# Fitting a helical minibinder to a cupin domain protein

Target, a cupin domain-containing protein from Dehalococcoidia: MSETKYGKYIISGIPDKIKEEMAKRREVEGEGAGKMLLYTDGDYNPGVYYFTTQWVYRLDEKGIPPITHDHSYDEYLGFFGSDTDNPEDLCGEVELSIGDEKHTITKSCVVFIPKGVSHCPMKFKRVDKPIFYFATTPTTSYSKENTEIYENA

Starting binder, 70 residues: MKASPANQEEIRELRAIQETLRPALKAATIARYEASAQGQDELAGVFKAEEKRIIDAFIDIKKIINELEQ

In silico complex, binder last:
């Protein structure tokens, strides 16, 4: 159809393989707290950094598999509320462990996790309005199996 | 009409098995995450395959339960 020089950099959606894995996991764990909107990395878009996004609609007391870990690369986590009248408010509460510290996030923000710094679990303790969450690394590969959403611990 | 008494008992037993699979999946998932965090990508792959086997078993049991409920 149309062929453009830069259209390949406009990335949307979730690869079919990722969708299938998520759907099968939901059969066991049930519907998660949110819905992934985008997944990409260098396997699906050559040269592209790992980047995932989702909208979180409900409490998530299970969290992303809750173990403290670190990476050999830096990571950004993003948390943004959806109240356009109060854009700095997260519209909820996220509990995030960074190193040996437990942090409570109630404002829209980005969290920078330097390589070698342990982090997680991450739990959505309160969701008054949808929260937009993303994770990205400056690498074309992340542990591709780390993206998981599930409900209730 | 509901499933027969014999089918109802078999369904209960199958659901009990499914409930053992939930903590097994959680444990395999945690193990994969730990392996990845330590840079052990091959080991993480082993646990990913285990997660898949557990998920597939759960789904297969669900299919059997659905047939018993007909």
């Amino acid at each position: 159809m149309s062929e453009t020089k830069y259209g390949k950099y406009i990335i949307s959606g979730i690869p079919d393989k990722i969708k299938e894995e998520m759907a099968k996991r939901r059969e066991v764990e049930g519907e998660g707290a949110g819905k992934m909107l985008l997944y990409t990395d260098g396997d699906y878009n050559p040269g592209v950094y790992y980047f995932t996004t989702q909208w979180v609609y409900r409490l998530d007391e299970k969290g992303i598999p809750p173990i403290t870990h670190d990476h050999s690369y830096d990571e950004y986590l993003g948390f943004f509320g959806s109240d356009t009248d109060n854009p700095e408010d997260l519209c909820g509460e996220v509990e995030l462990s960074i190193g040996d510290e437990k942090h409570t996030i109630t404002k829209s923000c980005v969290v920078f996790i330097p390589k070698g710094v342990s982090h997680c679990p991450m739990k959505f303790k309160r969701v008054d309005k949808p929260i937009f969450y993303f994770a990205t690394t400056p690498t074309t590969s992340y542990s591709k199996e780390n993206t998981e959403i599930y409900e209730n611990a | 009409m509901k499933a027969s008494p014999a089918n109802q008992e078999e369904i209960r037993e199958l659901r009990a098995i499914q409930e053992t699979l939930r903590p097994a999946l959680k444990a395999a998932t945690i193990a994969r995450y730990e392996a990845s965090a330590q840079g052990q990508d091959e080991l993480a792959g082993v646990f990913k395959a285990e997660e898949k086997r557990i998920i597939d078993a759960f789904i297969d049991i669900k299919k059997i339960i659905n047939e018993l409920e007909q």

The binder's first two helices meet a target helix carrying Lys24, Arg25, Glu27, Val28 and Glu29. Binder helix 1 also reaches a target loop at Ile67 and His69. All structures and outcomes here are computed predictions, untested by experiment. Each round is compared with the baseline, the best design so far, and its substitutions are kept only if they improve on it.

## The target loop and the end of helix 1

Problem 1. For binding to the target, is Y33I/S36A/A37G/K52M an upgrade or a downgrade?

Solution. A predicted upgrade, and the new baseline. The binder shifts: its Ile33 rests on target His69, whereas its Tyr33 lay against target Ile67, and its Ala36 grazes target Tyr73. Binder Gly37 trades alanine's contact with target His69 for backbone hydrogen bonds to target Ser72, perhaps because glycine allows a closer approach. In helix 2, Met52 gains contact with target Glu21. Binder Gln38 now hydrogen-bonds to target Asp70, and binder Lys48 and Asp56 form salt bridges with target Glu21 and Lys24. No single substitution can take the credit.

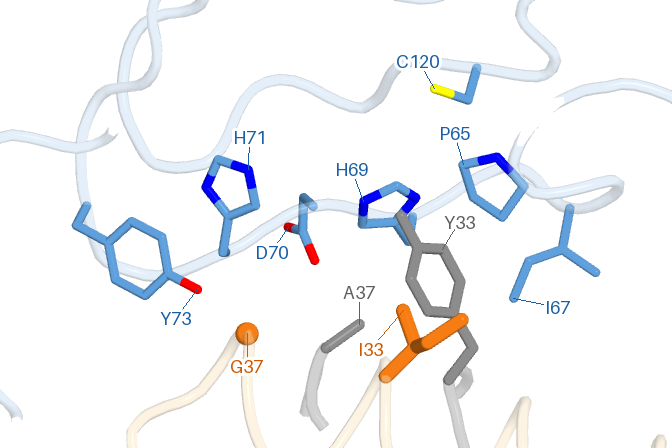
Y33I and A37G near target Ile67, His69 and Asp70, with old side chains gray, new ones orange and target residues blue. Throughout, dashed lines are the polar contacts of just the one model drawn; the text counts only contacts that most of the models share.

## Along the target helix

Problem 2. Tag I30Y/E51Q as better, worse or a tie.

Solution. Far worse, as modelled. Binder Tyr30 keeps isoleucine's contact with target Ile67 and adds target Pro66. In helix 2, however, neutral Gln51 cannot keep glutamate's salt bridge to target Arg25, a plausible cause of the drop.

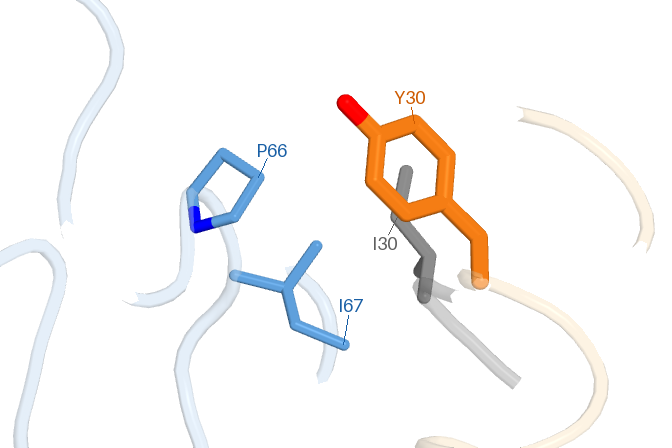
I30Y beside target Pro66 and Ile67.

Problem 3. Does L25I/F58N affect binding?

Solution. It seems to: predicted binding weakens sharply. Leu25 in binder helix 1 sits against target Val28 and Glu29, which isoleucine only skims. In helix 2, Asn58 still meets target Val28, but a polar amide probably covers it less well than phenylalanine.

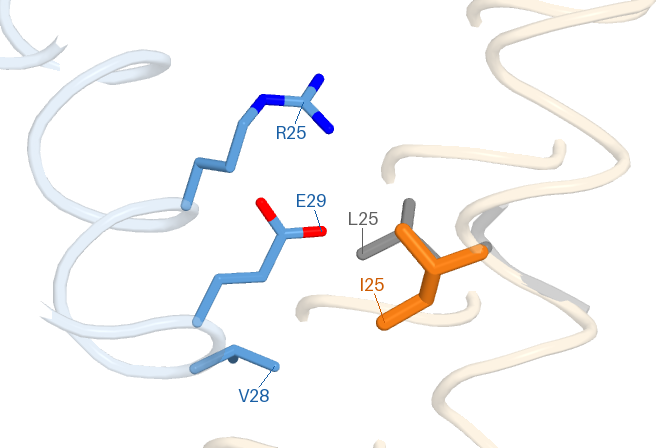
L25I with target Arg25, Val28 and Glu29.

Problem 4. Is L25R/G37T/I55W/F58E an upgrade or a downgrade?

Solution. A large predicted downgrade. The binder cannot be placed reliably, so there are no new contacts to interpret. Its Leu25, Ile55 and Phe58 normally surround target Val28, where two charges and a bulky tryptophan may fit poorly.

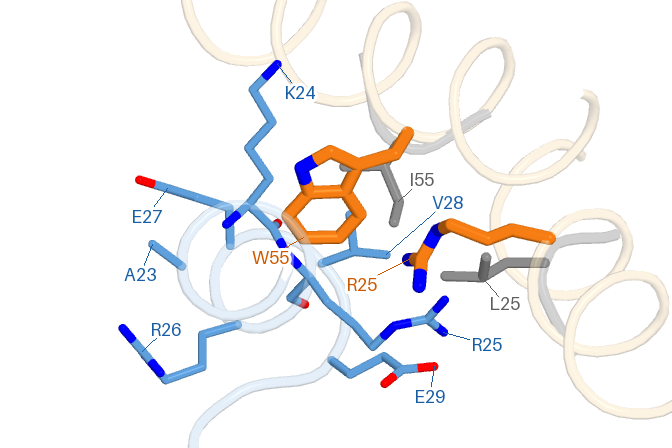
I55W and L25R laid onto the earlier design's pose, near target Lys24, Arg25 and Val28.

## Around the binder's turn

Problem 5. Better, worse or a tie: which describes E34L/D41W?

Solution. Better, by prediction, and both substitutions join the baseline. Binder Glu34 has no steady partner, while leucine there reaches target Ile67. Early in helix 2, Asp41 only brushes target Ser141, while tryptophan lies against target Tyr73 and Thr139. Both changes plausibly bury more nonpolar surface. The backbone of binder Ala36 also gains a hydrogen bond to target Tyr73.

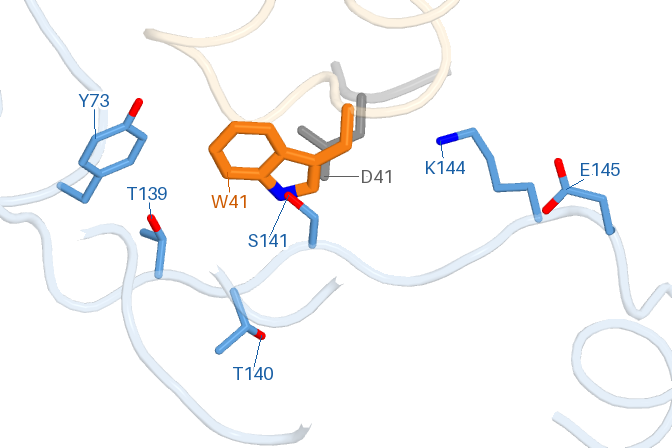
D41W with target Tyr73, Thr139 and Ser141.

Problem 6. Does R22K/I33E/A36E/F58S change binding?

Solution. Apparently so: modelled binding is much weaker. In helix 1, Lys22 loses arginine's hydrogen bond to the backbone of target Val28, and Glu33 leaves target His69. Binder Glu36 keeps the backbone bond to target Tyr73, and binder Ser58 still touches target Val28, though serine offers little nonpolar surface.

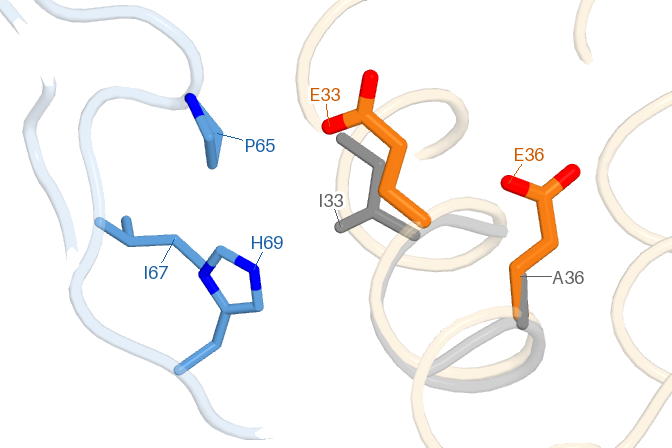
A36E and I33E near target Pro65, Ile67 and His69.

Problem 7. Is L34W/G39L a step up or down?

Solution. A long step down in predicted binding. Leu39, in the binder's turn, contacts target Ser72 and Tyr73 more fully than glycine does. Yet binder Trp34 loses target Ile67, and the hydrogen bonds from binder Ala36 and Gln38 disappear. The added bulk may disturb a close fit.

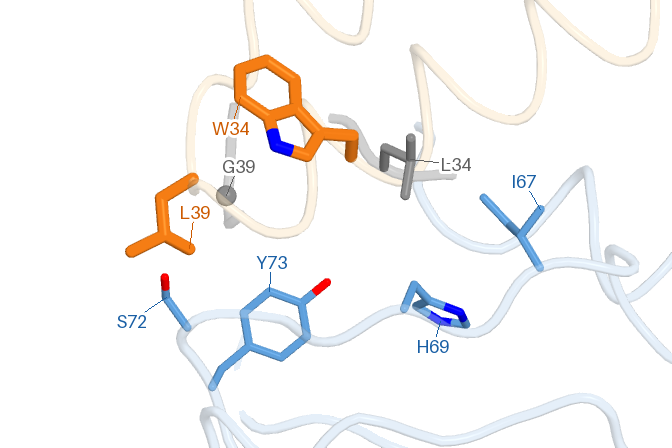
G39L and L34W with target Ile67, His69, Ser72 and Tyr73.

Problem 8. Tag E42Q/F58M as better, worse or a tie.

Solution. A computed tie, so the baseline stays. Binder position 42 goes from no steady contact to glancing ones with target Glu145 and Ile149. Binder Met58 still covers target Val28, suggesting that a long hydrophobic side chain can stand in for phenylalanine.

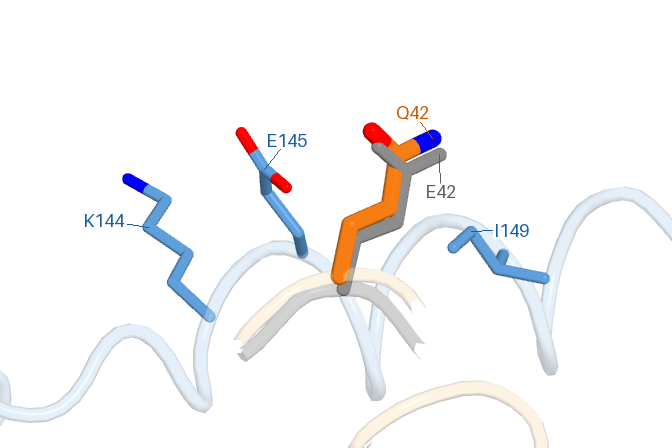
E42Q near target Lys144, Glu145 and Ile149.

Problem 9. Does L25F/G37A/E42R/D56S affect binding?

Solution. It seems to: predicted binding falls steeply. Binder Phe25 stays on the target helix and binder position 42 remains unengaged. But the pose moves, binder Ala37 lacks glycine's bond to target Ser72, and binder Ser56 gives up the salt bridge to target Lys24. Even a methyl group at 37 may crowd the target loop.

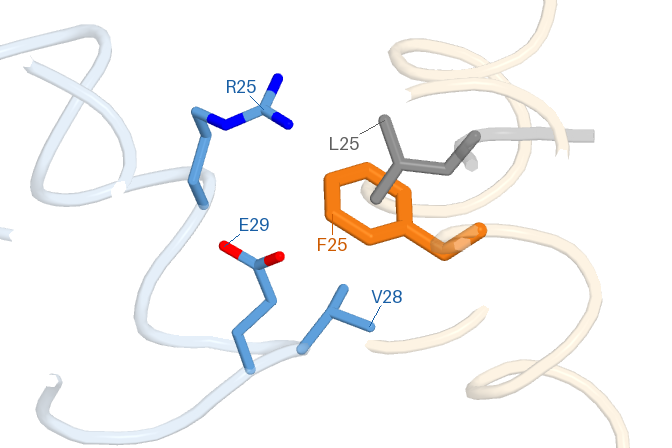
L25F beside target Arg25, Val28 and Glu29.

Problem 10. Is L34A/Q38M/E42Q/F58V an upgrade or a downgrade?

Solution. A large downgrade, as computed. Binder Ala34 no longer reaches target Ile67, and binder Met38 lacks the amide that hydrogen-bonds to target Asp70. These losses are likely contributors, since the binder's Val58 still meets target Val28 and its position 42 has no steady partner either way.

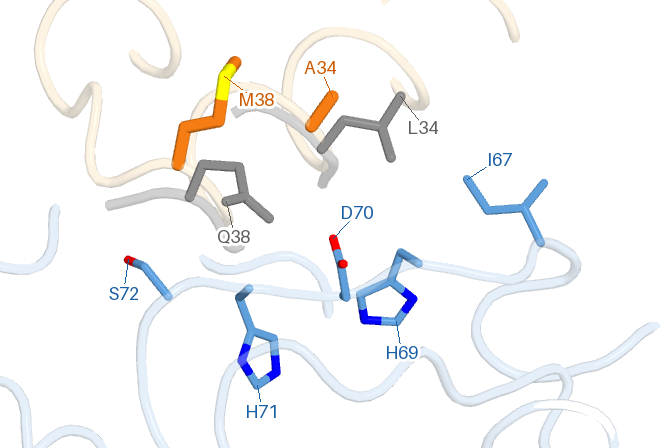
Q38M and L34A with target Ile67, His69 and Asp70.

Problem 11. Is I33Y/G37A/W41H/D56N better, worse or tied?

Solution. Far worse in the prediction. The binder repositions, its Tyr33 moving to target Ile64 and Pro65 and its Ala37 losing the bond to target Ser72. Binder His41 meets target Ile149 instead of Tyr73 and Thr139, and neutral binder Asn56 cannot form a salt bridge with target Lys24. The new contacts apparently do not repay the losses.

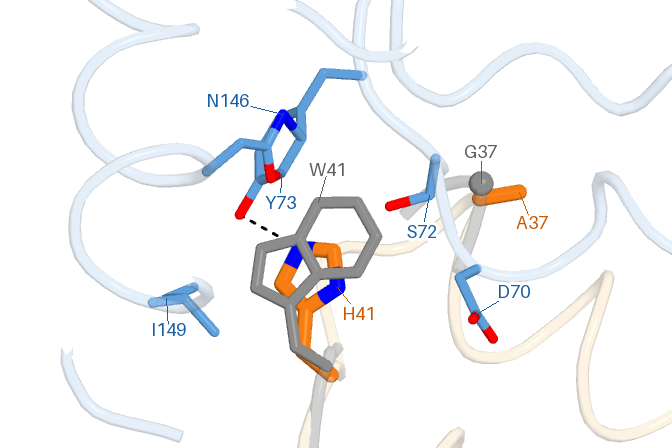
W41H and G37A near target Ser72, Tyr73 and Ile149, with the old binder laid onto the new pose.

## Across the target helix and loop

Problem 12. Does K48Y/F58K make a difference to binding?

Solution. It appears to: modelled binding weakens greatly. Binder Tyr48 touches target Lys144 but replaces the salt bridge to target Glu21 with a hydrogen bond. Binder Lys58 brings a charge to the nonpolar contact with target Val28. Either could be costly.

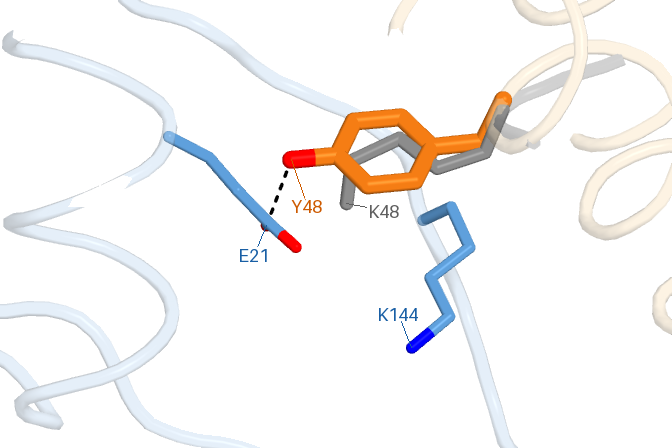
K48Y with target Glu21 and Lys144.

Problem 13. Upgrade or downgrade: which is G37Y/E42Y?

Solution. A major predicted downgrade. Binder Tyr37 leans on target Ile67 and His69, but the backbone bond to target Ser72 goes and the pose shifts. Binder position 42 has no steady contact before or after, so losing glycine is the likelier cause.

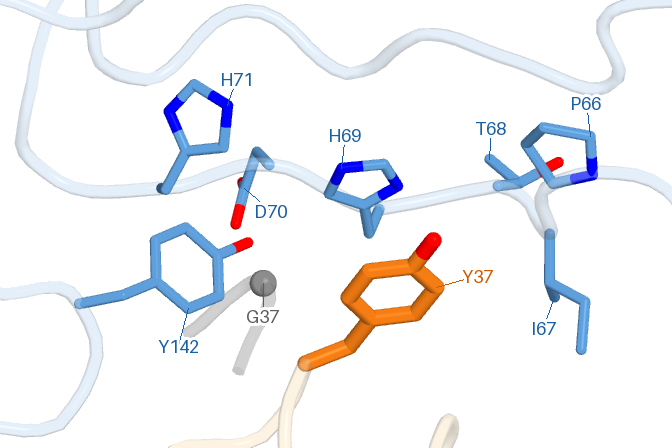
G37Y near target Ile67, His69 and Asp70.

Problem 14. Tag L25N/L34M/D56G/F58I as better, worse or a tie.

Solution. Worse, by prediction. Binder Asn25 and Met34 only graze surfaces that the leucines cover, around target Glu29 and Ile67 respectively. Binder Gly56 loses the salt bridge to target Lys24, while binder Ile58 keeps target Val28. The contacts do not explain why this drop is milder than the earlier ones.

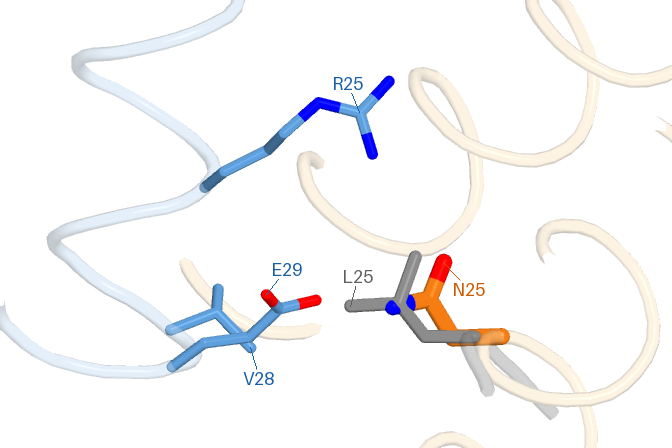
L25N with target Arg25, Val28 and Glu29.

Problem 15. Does G37N/K48R affect binding?

Solution. It seems to: computed binding is far weaker. Binder Arg48 preserves the salt bridge to target Glu21, which points suspicion at binder Asn37. That residue meets target His69 instead of Ser72, the pose changes, and the binder's hydrogen bonds to target Asp70 and Tyr73 vanish.

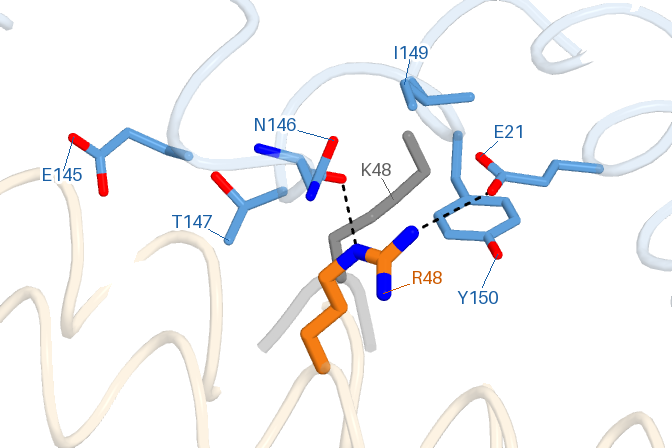
K48R near target Glu21, Glu145 and Ile149.

Problem 16. Is L25M/Q38E/K48E/E51G an upgrade or a downgrade?

Solution. A large predicted downgrade. Binder Glu48 faces target Glu21 with a like charge, probably turning attraction into repulsion, and binder Gly51 loses the salt bridge to target Arg25. Binder Glu38 drops the bonds to target Asp70, while binder Met25 keeps target Val28 but not Glu29.

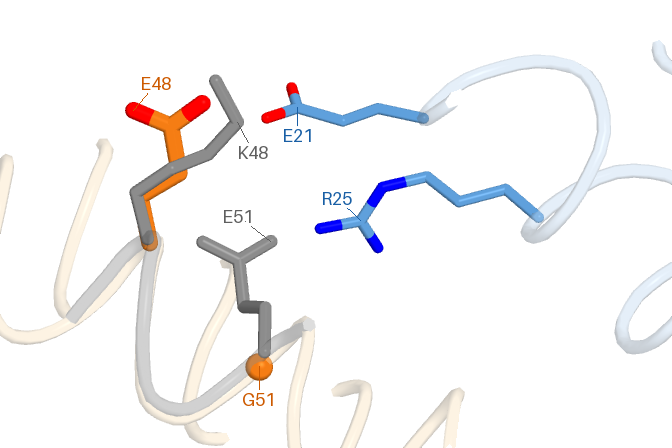
K48E and E51G with target Glu21 and Arg25.

## The whole interface

The best design carries Y33I/S36A/A37G/K52M from round 1 and E34L/D41W from round 5. It is predicted to bind far better than the start, with a confidently modelled interface.

Final binder: MKASPANQEEIRELRAIQETLRPALKAATIARILAAGQGQWELAGVFKAEEMRIIDAFIDIKKIINELEQ

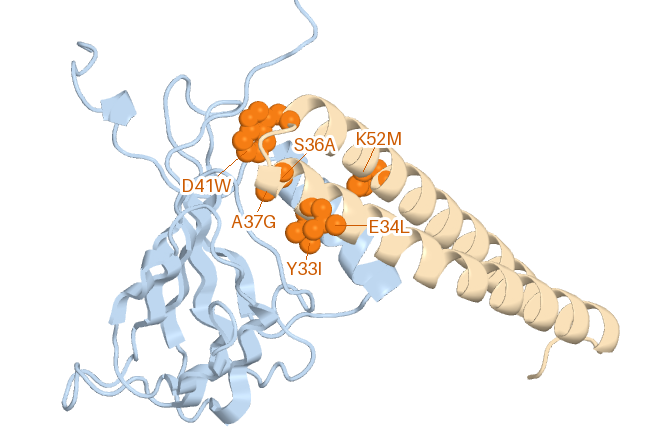
The final complex, with the target pale blue, the binder pale orange and side chains that differ from the start as orange spheres.

Because every round combines substitutions, preferences at single positions are inferences. At the target helix, the predictions favor hydrophobic cover for Val28 from binder Leu25, Ile55 and Phe58, with methionine tolerated at 58. Around it they favor complementary charges: binder Lys48, Glu51, Asp56 and Lys62 opposite target Glu21, Arg25, Lys24 and Glu27, respectively.

At the target loop, they favor binder Gly37 for backbone bonding to target Ser72, and binder Gln38 for hydrogen bonds to target Asp70. Aliphatic binder Ile33 and Leu34 suit target His69 and Ile67, and the large ring of binder Trp41 suits target Tyr73 and Thr139.

On the binder, the predictions argue against any side chain at 37, polar or charged residues at 25 and 58, and removing or reversing the charges at 48, 51 and 56.